# A nanobody against a GntR-type helix-turn-helix protein

The target is an HTH gntR-type domain-containing protein, from a family best known for bacterial transcriptional regulators.

Target sequence: MGDHLNLIISNSSGKPIYEQITAQIKNSILSGELQEGEALPSMRALAKDLRISVITTKRAYEDLERDGFVVTVAGKGCFVAPRNLELMREEQRKRVEQTLEQAVEQAQAASITLEEMQQMLSLLYEEG

The binder is a 112-residue nanobody, starting from this sequence: EVQLVESGGGLVQAGGSLRLSCVASGITVEDSVLAWYRQPPGNERDWVATIVDEYRPYADSVKGRFTVSRDNAKNTLYLQMNSLEPEDTATYYCWDVENDIWGQGTLVTVSS

Computed backbone of the complex, before any changes:
Amino acid sequence: MGDHLNLIISNSSGKPIYEQITAQIKNSILSGELQEGEALPSMRALAKDLRISVITTKRAYEDLERDGFVVTVAGKGCFVAPRNLELMREEQRKRVEQTLEQAVEQAQAASITLEEMQQMLSLLYEEG
Amino acid sequence: EVQLVESGGGLVQAGGSLRLSCVASGITVEDSVLAWYRQPPGNERDWVATIVDEYRPYADSVKGRFTVSRDNAKNTLYLQMNSLEPEDTATYYCWDVENDIWGQGTLVTVSS
């Protein structure tokens, strides 16, 4: 019996644990690994499996529900919400933009020009 | 103590049908969130269906062919599998979501 969510928590990532949980579950929903109507583990079961506080898993599930990725049915649990393609596309765009923002910050600190950044992006995109 | 015991697996030809059972003890299936998962040989466990009250969602790969149901008097969850394909070959498990309890599984083999 394994954890079918396959979540990996890193203390060295610099991100709060609840954000790591939300990001990975969002990725699983966007990829189709978690499908509409599939139940998530209970907050207690997930906290036990990950050896973290139930408060952390509650925060993660609340954030997922606020963002429209899951729905909570009182007394019954938490389930992947009906597919919303516009929401899923917008979340994917936000993730790409956040990664680019980090790359821009590093490039500016290293005096890498916009033109050089554009060359890097073209090469990486074509090889990807 | 929560226990789930699957049965009804076996060898069946493509296009055939099979009904799996999951007998529960320590919980009441009527009041529970239960799910069917399957693990094809050498692969990860895939979701098949959930049952909670009247809500019975299915994975896209089985919609229209599989039906989940329960018999509250027998405290048993069923999975009716029709129009079986070789790709349905797997060990099938039932899962009690709240208690995080899995059955031991029942093997279904669909031959071409």
């Amino acid at each position: 019996m394994g954890d079918h969510l396959n979540l990996i928590i890193s203390n060295s990532s610099g991100k709060p644990i609840y954000e790591q949980i939300t990001a990975q579950i969002k990725n699983s929903i966007l990829s189709g690994e978690l499908q509409e109507g599939e139940a998530l583990p209970s907050m207690r079961a997930l906290a036990k499996d990950l050896r973290i506080s139930v408060i952390t898993t509650k925060r993660a599930y609340e954030d997922l529900e606020r963002d429209g990725f899951v729905v909570t049915v009182a007394g019954k649990g938490c389930f992947v919400a009906p597919r919303n393609l516009e929401l899923m596309r917008e979340e994917q765009r936000k993730r790409v933009e956040q990664t680019l923002e980090q790359a821009v910050e590093q490039a500016q600190a290293a005096s890498i020009t916009l033109e050089e950044m554009q060359q890097m992006l073209s090469l990486l995109y074509e090889e990807g | 103590e929560v226990q789930l015991v699957e049965s009804g697996g076996g060898l069946v030809q493509a296009g055939g049908s099979l009904r799996l059972s999951c007998v529960a003890s320590g919980i009441t299936v009527e009041d529970s969130v239960l799910a069917w998962y399957r693990q094809p040989p050498g692969n990860e466990r895939d979701w098949v269906a959930t049952i909670v009250d009247e809500y019975r969602p299915y994975a896209d790969s089985v919609k229209g062919r599989f039906t989940v149901s329960r018999d509250n008097a027998k405290n048993t969850l069923y999975l009716q599998m029709n129009s079986l394909e070789p790709e349905d070959t797997a060990t099938y498990y039932c899962w009690d979501v709240e208690n995080d309890i899995w059955g031991q599984g029942t093997l279904v083999t669909v031959s071409s």

Numbering runs sequentially along each chain and follows no antibody scheme. The target site spans a loop from Gln35 to Ser42, helical Ala45 and Asp49, N-terminal residues including His4, and strand residues Val73, Lys76, Gly77 and Phe79. Initially, the binder's CDR1 and CDR2 meet the strands, its framework and CDR2 cover the loop's first half, and CDR3 lies over the second half and the helix.

All structures and mutation effects described here are computed, not measured. Each candidate mutates the best design so far, called the baseline, and is compared with it.

Candidate 1. Pro57→Phe + Val97→Gly is predicted to be strongly affinity-reducing. In the baseline, Pro57 of CDR2 rests against target Gly37, and Val97 of CDR3 against target Ala39. The mutant cannot be placed reliably on the target, so its contacts are unknown. Proline restrains the backbone and takes up little room, whereas phenylalanine is bulky, but this pair alone cannot show which mutation is responsible. Neither is kept.

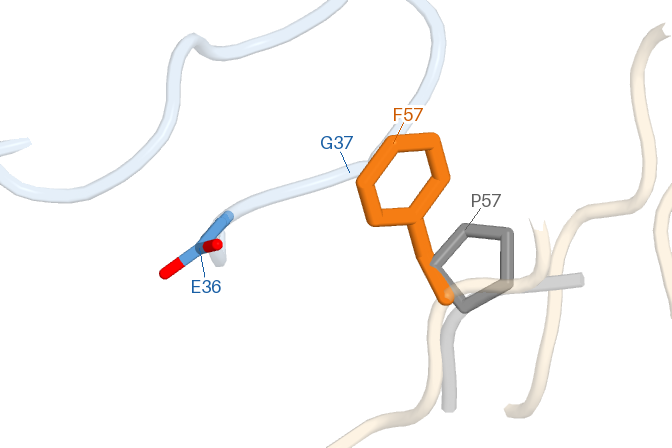
Pro57→Phe beside target Glu36 and Gly37, with the old side chain gray, the new one orange and target residues blue. Here and below, any dashes link polar atoms that lie close in one sampled model; the description keeps to bonds found in a majority of the models.

Candidate 2. Val97→Gly alone is predicted to give better binding. The valine's contact with target Ala39 gives way to a backbone-to-backbone hydrogen bond with target Ser42, and binder Trp95 gains contacts with target Ala39 and Leu40. Removing the branched side chain probably lets CDR3 settle closer to the loop. This also points to Phe57 as the liability in candidate 1. The Gly97 design becomes the baseline.

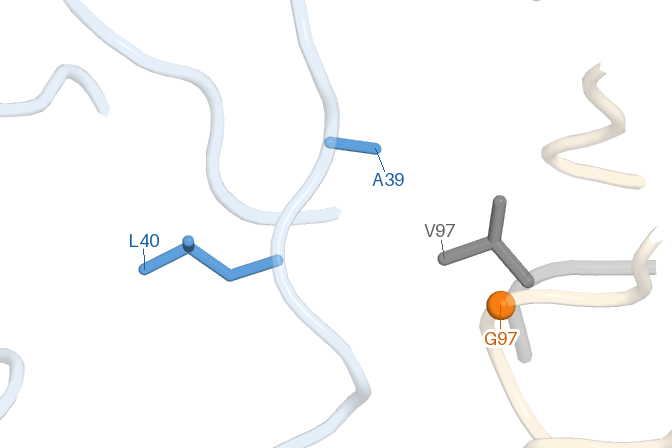
Val97→Gly near target Ala39 and Leu40.

Candidate 3. For Val52→Ile + Asn99→Asp, the predicted binding outlook is positive. In CDR2, Val52 touches target Lys76 and Phe79, while the longer isoleucine keeps Lys76 and exchanges Phe79 for Val73. Position 99 in CDR3 only grazes target Ala45, before and after. A better hydrophobic fit at 52 is a plausible explanation, although the two mutations are not separated here. Both join the baseline.

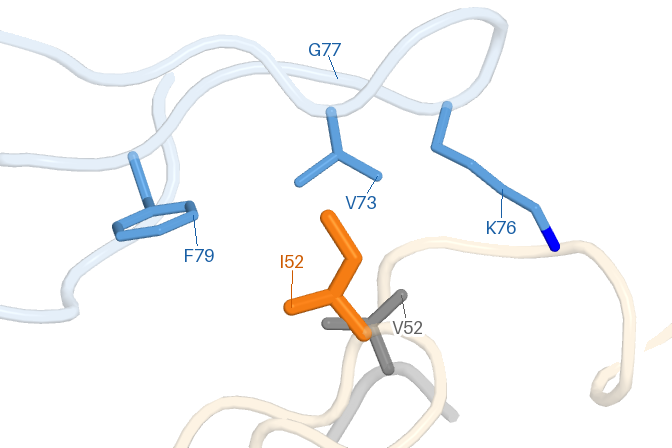
Val52→Ile among target Val73, Lys76, Gly77 and Phe79.

Candidate 4. The binder with Tyr55→Val is expected to bind about as well as the baseline. This CDR2 tyrosine spans target Gly37 and Phe79, and valine retains only Phe79. Meanwhile, the salt bridge to target Lys76 passes from binder Asp53 to Asp31. The aromatic ring appears dispensable, perhaps because a smaller hydrophobic group still covers Phe79. The baseline keeps Tyr55.

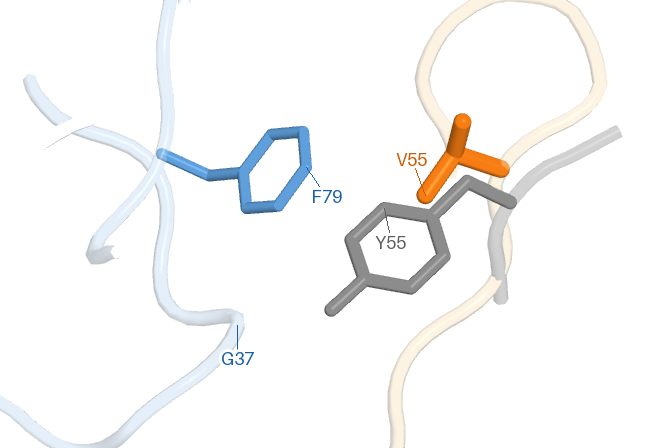
Tyr55→Val beside target Gly37 and Phe79.

Candidate 5. Ile52→Met + Asp53→Trp is predicted to reduce affinity sharply. Methionine keeps target Val73 but trades Lys76 for Phe79. Tryptophan lies against target Lys76 and Arg95, giving up the salt bridge that Asp53 makes with the lysine. Extra contact area may be a poor substitute for a negative charge beside these basic residues, though methionine could share the blame. The baseline stands.

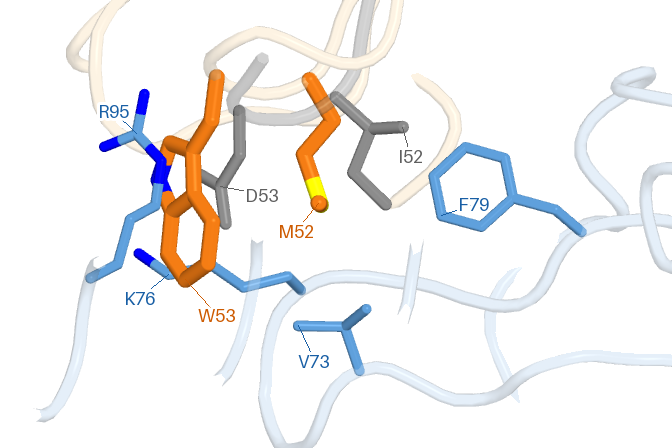
Ile52→Met + Asp53→Trp with target Val73, Lys76, Phe79 and Arg95, the old binder laid onto the new pose.

Candidate 6. Modelling Asp53→Tyr + Tyr55→Met suggests much poorer binding. The original residues supply the salt bridge to target Lys76 and contacts with target Gly37 and Phe79, and the mutant finds no dependable placement. Since position 55 tolerates valine, suspicion falls on exchanging the acid at 53 for an aromatic ring, but neither mutation is tested alone. Both are dropped.

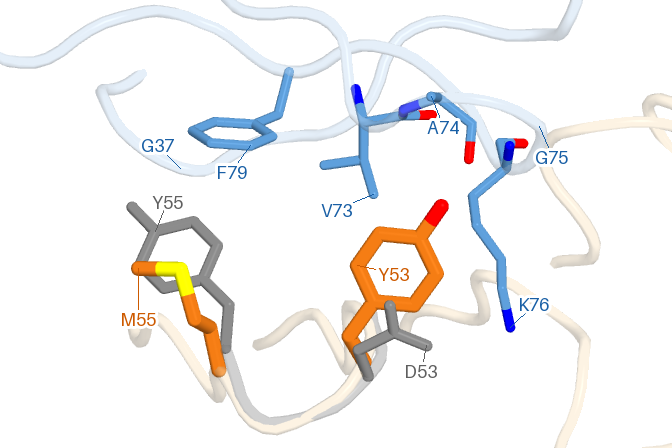
Asp53→Tyr + Tyr55→Met laid onto the baseline pose, near target Gly37, Val73 to Lys76, and Phe79.

Candidate 7. For Trp95→Glu, the predicted outlook is strongly negative. This CDR3 tryptophan contacts target His4, Ala39, Leu40 and Pro41, linking the N-terminus and the loop with one broad ring system. With glutamate, the binding arrangement becomes uncertain. A smaller, charged side chain presumably cannot cover this largely nonpolar patch and would be costly to bury there. Trp95 stays.

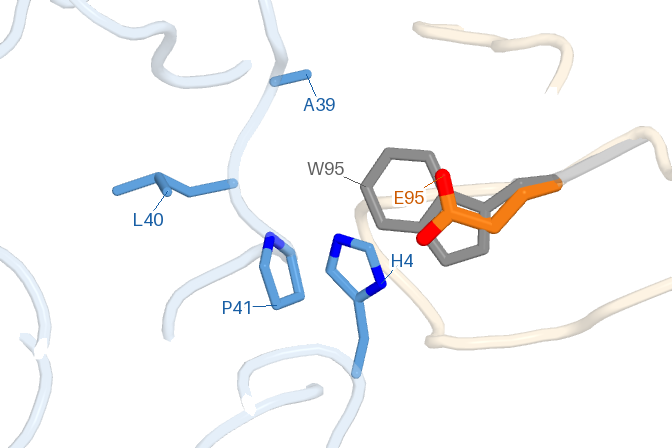
Trp95→Glu laid onto the baseline pose, with target His4, Ala39, Leu40 and Pro41.

Candidate 8. The binder with Asp99→Gly is predicted to be comparable to the baseline. Both residues merely brush target Ala45, and no other contacts change. The side chain at 99 therefore seems to contribute little, which makes Ile52 the likelier source of the gain in candidate 3. Asp99 remains in the baseline.

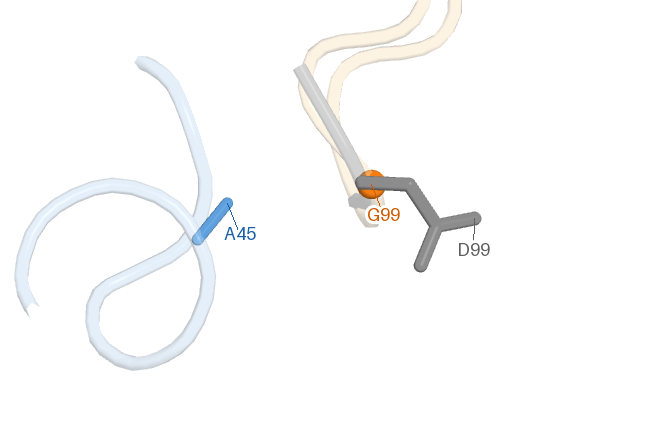
Asp99→Gly near target Ala45.

Candidate 9. The reversion Gly97→Val is predicted to be strongly affinity-reducing. Valine returns to target Ala39, and the backbone hydrogen bond from position 97 to target Ser42 disappears. Binder Trp95 also loses target Leu40, and framework Tyr37 loses its hydrogen bond to target His4. New contacts on the strands evidently do not compensate. Mirroring candidate 2, this supports the idea that valine obstructs a close approach. Gly97 is retained.

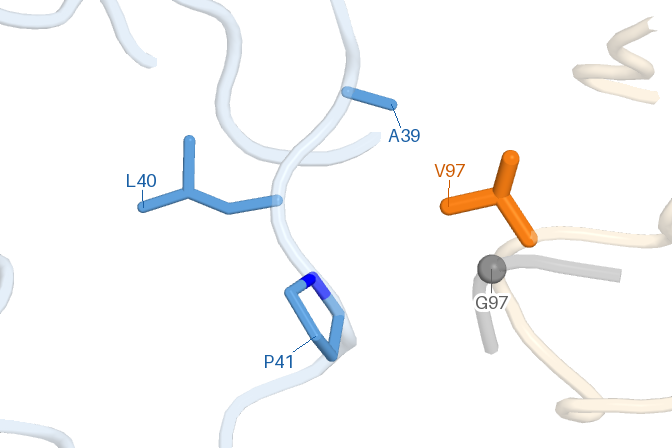
Gly97→Val beside target Ala39, Leu40 and Pro41.

Candidate 10. Modelling Thr28→Asp + Val33→Phe suggests far weaker binding. Both lie in CDR1, where position 28 has no lasting target contact in either form. Val33 touches only target Lys76, whereas phenylalanine also reaches Ala39, Gly77, Cys78 and Phe79. However, binder Tyr37 loses target Glu38, and Trp95 loses target Leu40. The ring may wedge the surfaces apart, although an effect of Asp28 cannot be excluded. More contacts at one residue need not make a better interface, and the baseline is unchanged.

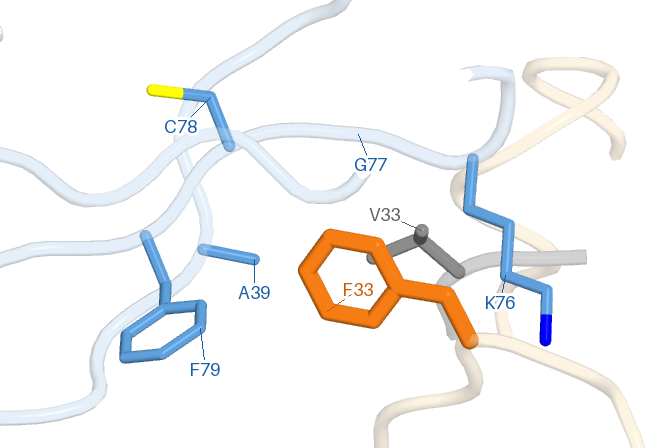
Val33→Phe among target Ala39, Lys76, Gly77, Cys78 and Phe79.

Candidate 11. For Glu30→Asn + Asp100→Val, the computed outlook is strongly negative. Position 30 in CDR1 stays at the fringe of target Lys76. In CDR3, Asp100 touches target Pro41 and Asp49, while valine contacts Lys48 instead. Removing an acid beside Asp49 might seem helpful, yet binder Glu98 loses its hydrogen bond to target Ser42, Ile52 loses target Val73, and Trp102 loses target His4. The interface apparently shifts, and either mutation could be the cause. Neither is carried forward.

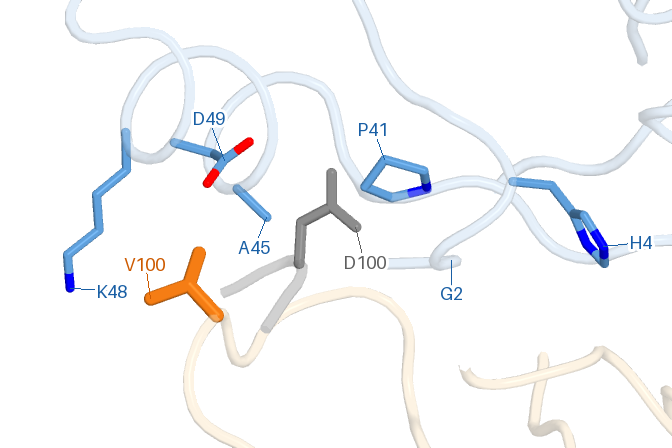
Asp100→Val with target Gly2, His4, Pro41, Ala45, Lys48 and Asp49.

Candidate 12. The binder with Glu98→Asp is expected to bind more weakly than the baseline. This CDR3 position hydrogen-bonds to target Ser42 through its backbone in both forms, so the local contact does not explain the decline. Farther away, binder Val33, Ile52 and Tyr55 lose target Lys76, Val73 and Gly37, respectively. Shortening the acid may subtly alter how the binder sits. Glu98 stays.

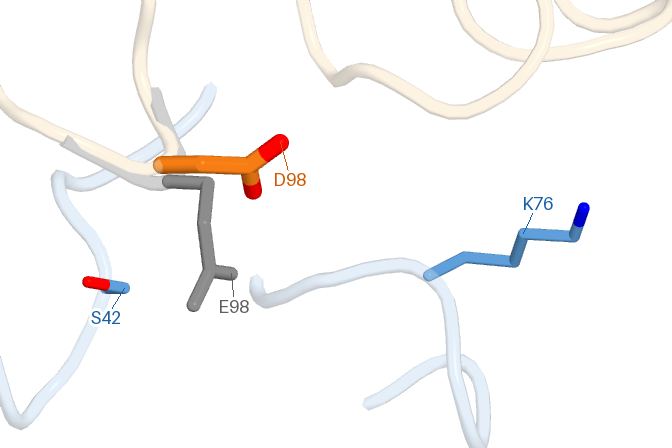
Glu98→Asp with target Ser42 and Lys76.

Candidate 13. Val33→Gln + Trp95→Ser is predicted to lower affinity greatly. Polar residues replace both the valine against target Lys76 and the tryptophan over target His4 and Ala39 to Pro41, and no trustworthy complex emerges. Given candidate 7, losing the tryptophan could be enough, so little can be concluded about glutamine at 33. The baseline holds.

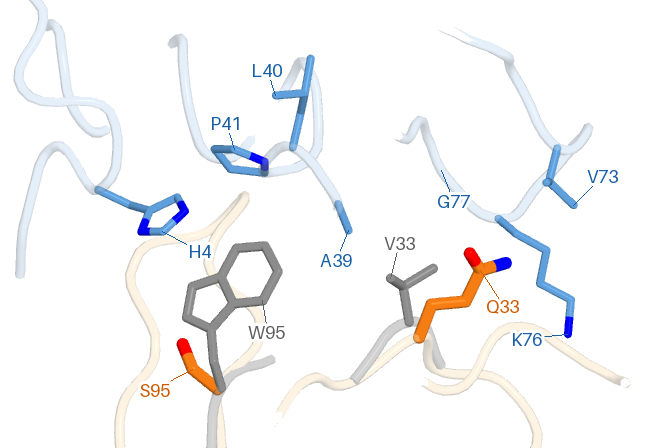
Val33→Gln + Trp95→Ser laid onto the baseline pose, with target His4, Ala39 to Pro41, Val73, Lys76 and Gly77.

Candidate 14. Modelling Asp31→Glu + Asp53→Glu suggests essentially unchanged binding. Position 31 in CDR1 goes from skimming target Lys76 to forming a backbone hydrogen bond with it, while Glu53 touches that lysine without the salt bridge of Asp53. The two changes may offset each other, or nearby negative charge may matter more than one exact pairing. The baseline keeps both aspartates.

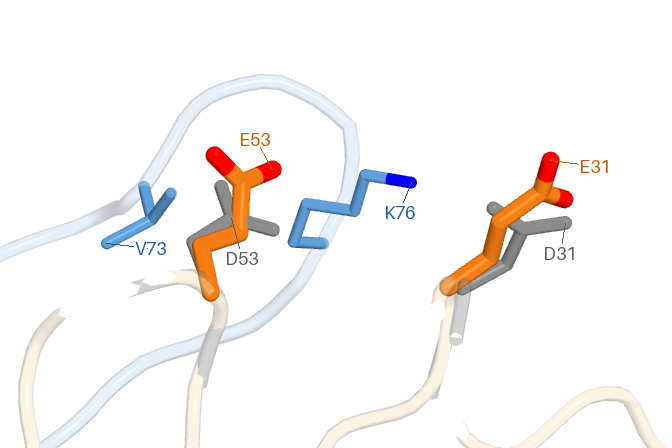
Asp31→Glu + Asp53→Glu near target Val73 and Lys76.

Candidate 15. For Ile52→Val + Glu98→Phe, the predicted outlook is negative. Valine gives up target Val73 and returns to Phe79, still touching Lys76. Phe98 preserves the backbone hydrogen bond to target Ser42. The decline fits a preference for isoleucine at 52, but it equally fits the sensitivity of position 98 seen in candidate 12. Neither mutation is adopted.

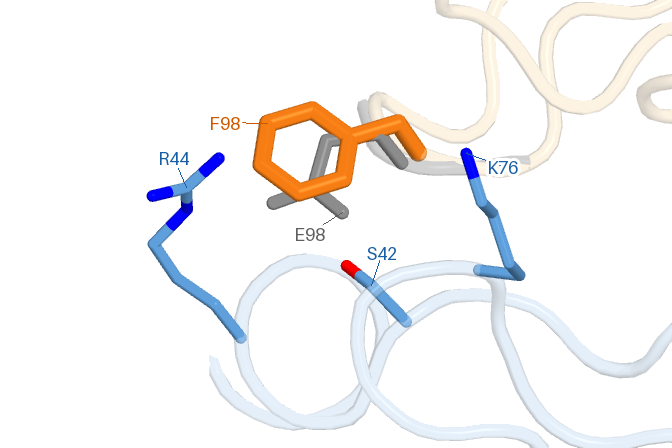
Glu98→Phe with target Ser42, Arg44 and Lys76.

Candidate 16. The binder with Asp53→Lys is predicted to bind more weakly than the baseline. The salt bridge to target Lys76 is lost, and the new lysine makes only glancing contact with target Ala74. Binder Val33 and Ile52 shift toward target Phe79, giving up Lys76 and Val73, respectively. Replacing attraction with like-charge repulsion is the likely cause, consistent with the other trials of position 53. Asp53 is kept.

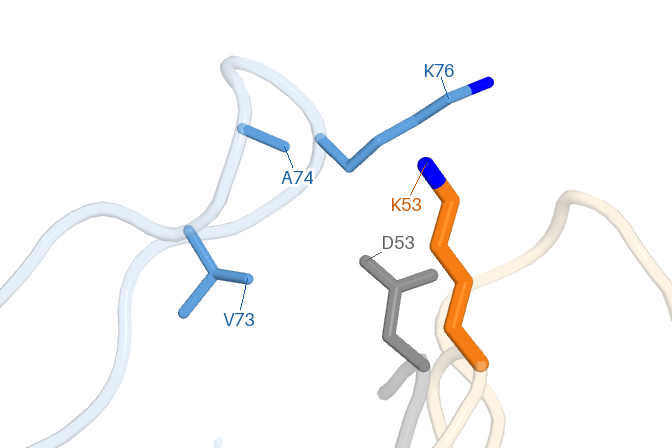
Asp53→Lys near target Val73, Ala74 and Lys76.

The best design overall is candidate 3, which carries Val52→Ile + Val97→Gly + Asn99→Asp. It is predicted to bind far better than the starting nanobody, with moderate confidence in the modelled interface.

Final sequence: EVQLVESGGGLVQAGGSLRLSCVASGITVEDSVLAWYRQPPGNERDWVATIIDEYRPYADSVKGRFTVSRDNAKNTLYLQMNSLEPEDTATYYCWDGEDDIWGQGTLVTVSS

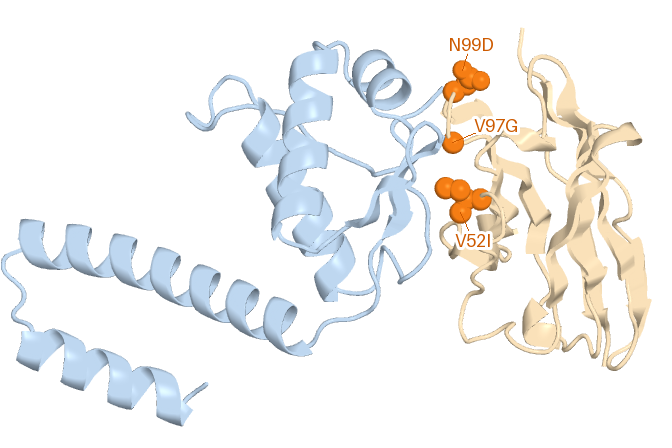
The final complex, with the target pale blue, the binder pale orange and side chains that differ from the start as orange spheres.

The predictions favor a binder that fits closely along the target's loop. The clearest preferences are a broad aromatic side chain at binder position 95, where tryptophan covers target His4 and Ala39 to Pro41, and glycine at 97, which permits a backbone hydrogen bond to target Ser42. Glutamate is preferred next door at 98, for reasons the contacts leave unclear. Framework Tyr37 and Trp47 and CDR2 Thr50 hold the rest of the loop, although they are never varied.

On the strands, the predictions favor an acid at binder position 53 facing target Lys76, with modest hydrophobic residues nearby: valine at 33 and probably isoleucine at 52, reaching target Val73. Position 55 accepts valine, and 99 accepts glycine.

The changes to avoid are valine at 97, a positive charge at 53 and loss of Trp95. On the weaker evidence of paired mutations, the predictions also disfavor bulky aromatics at 33, 53 and 57, and valine in place of Asp100.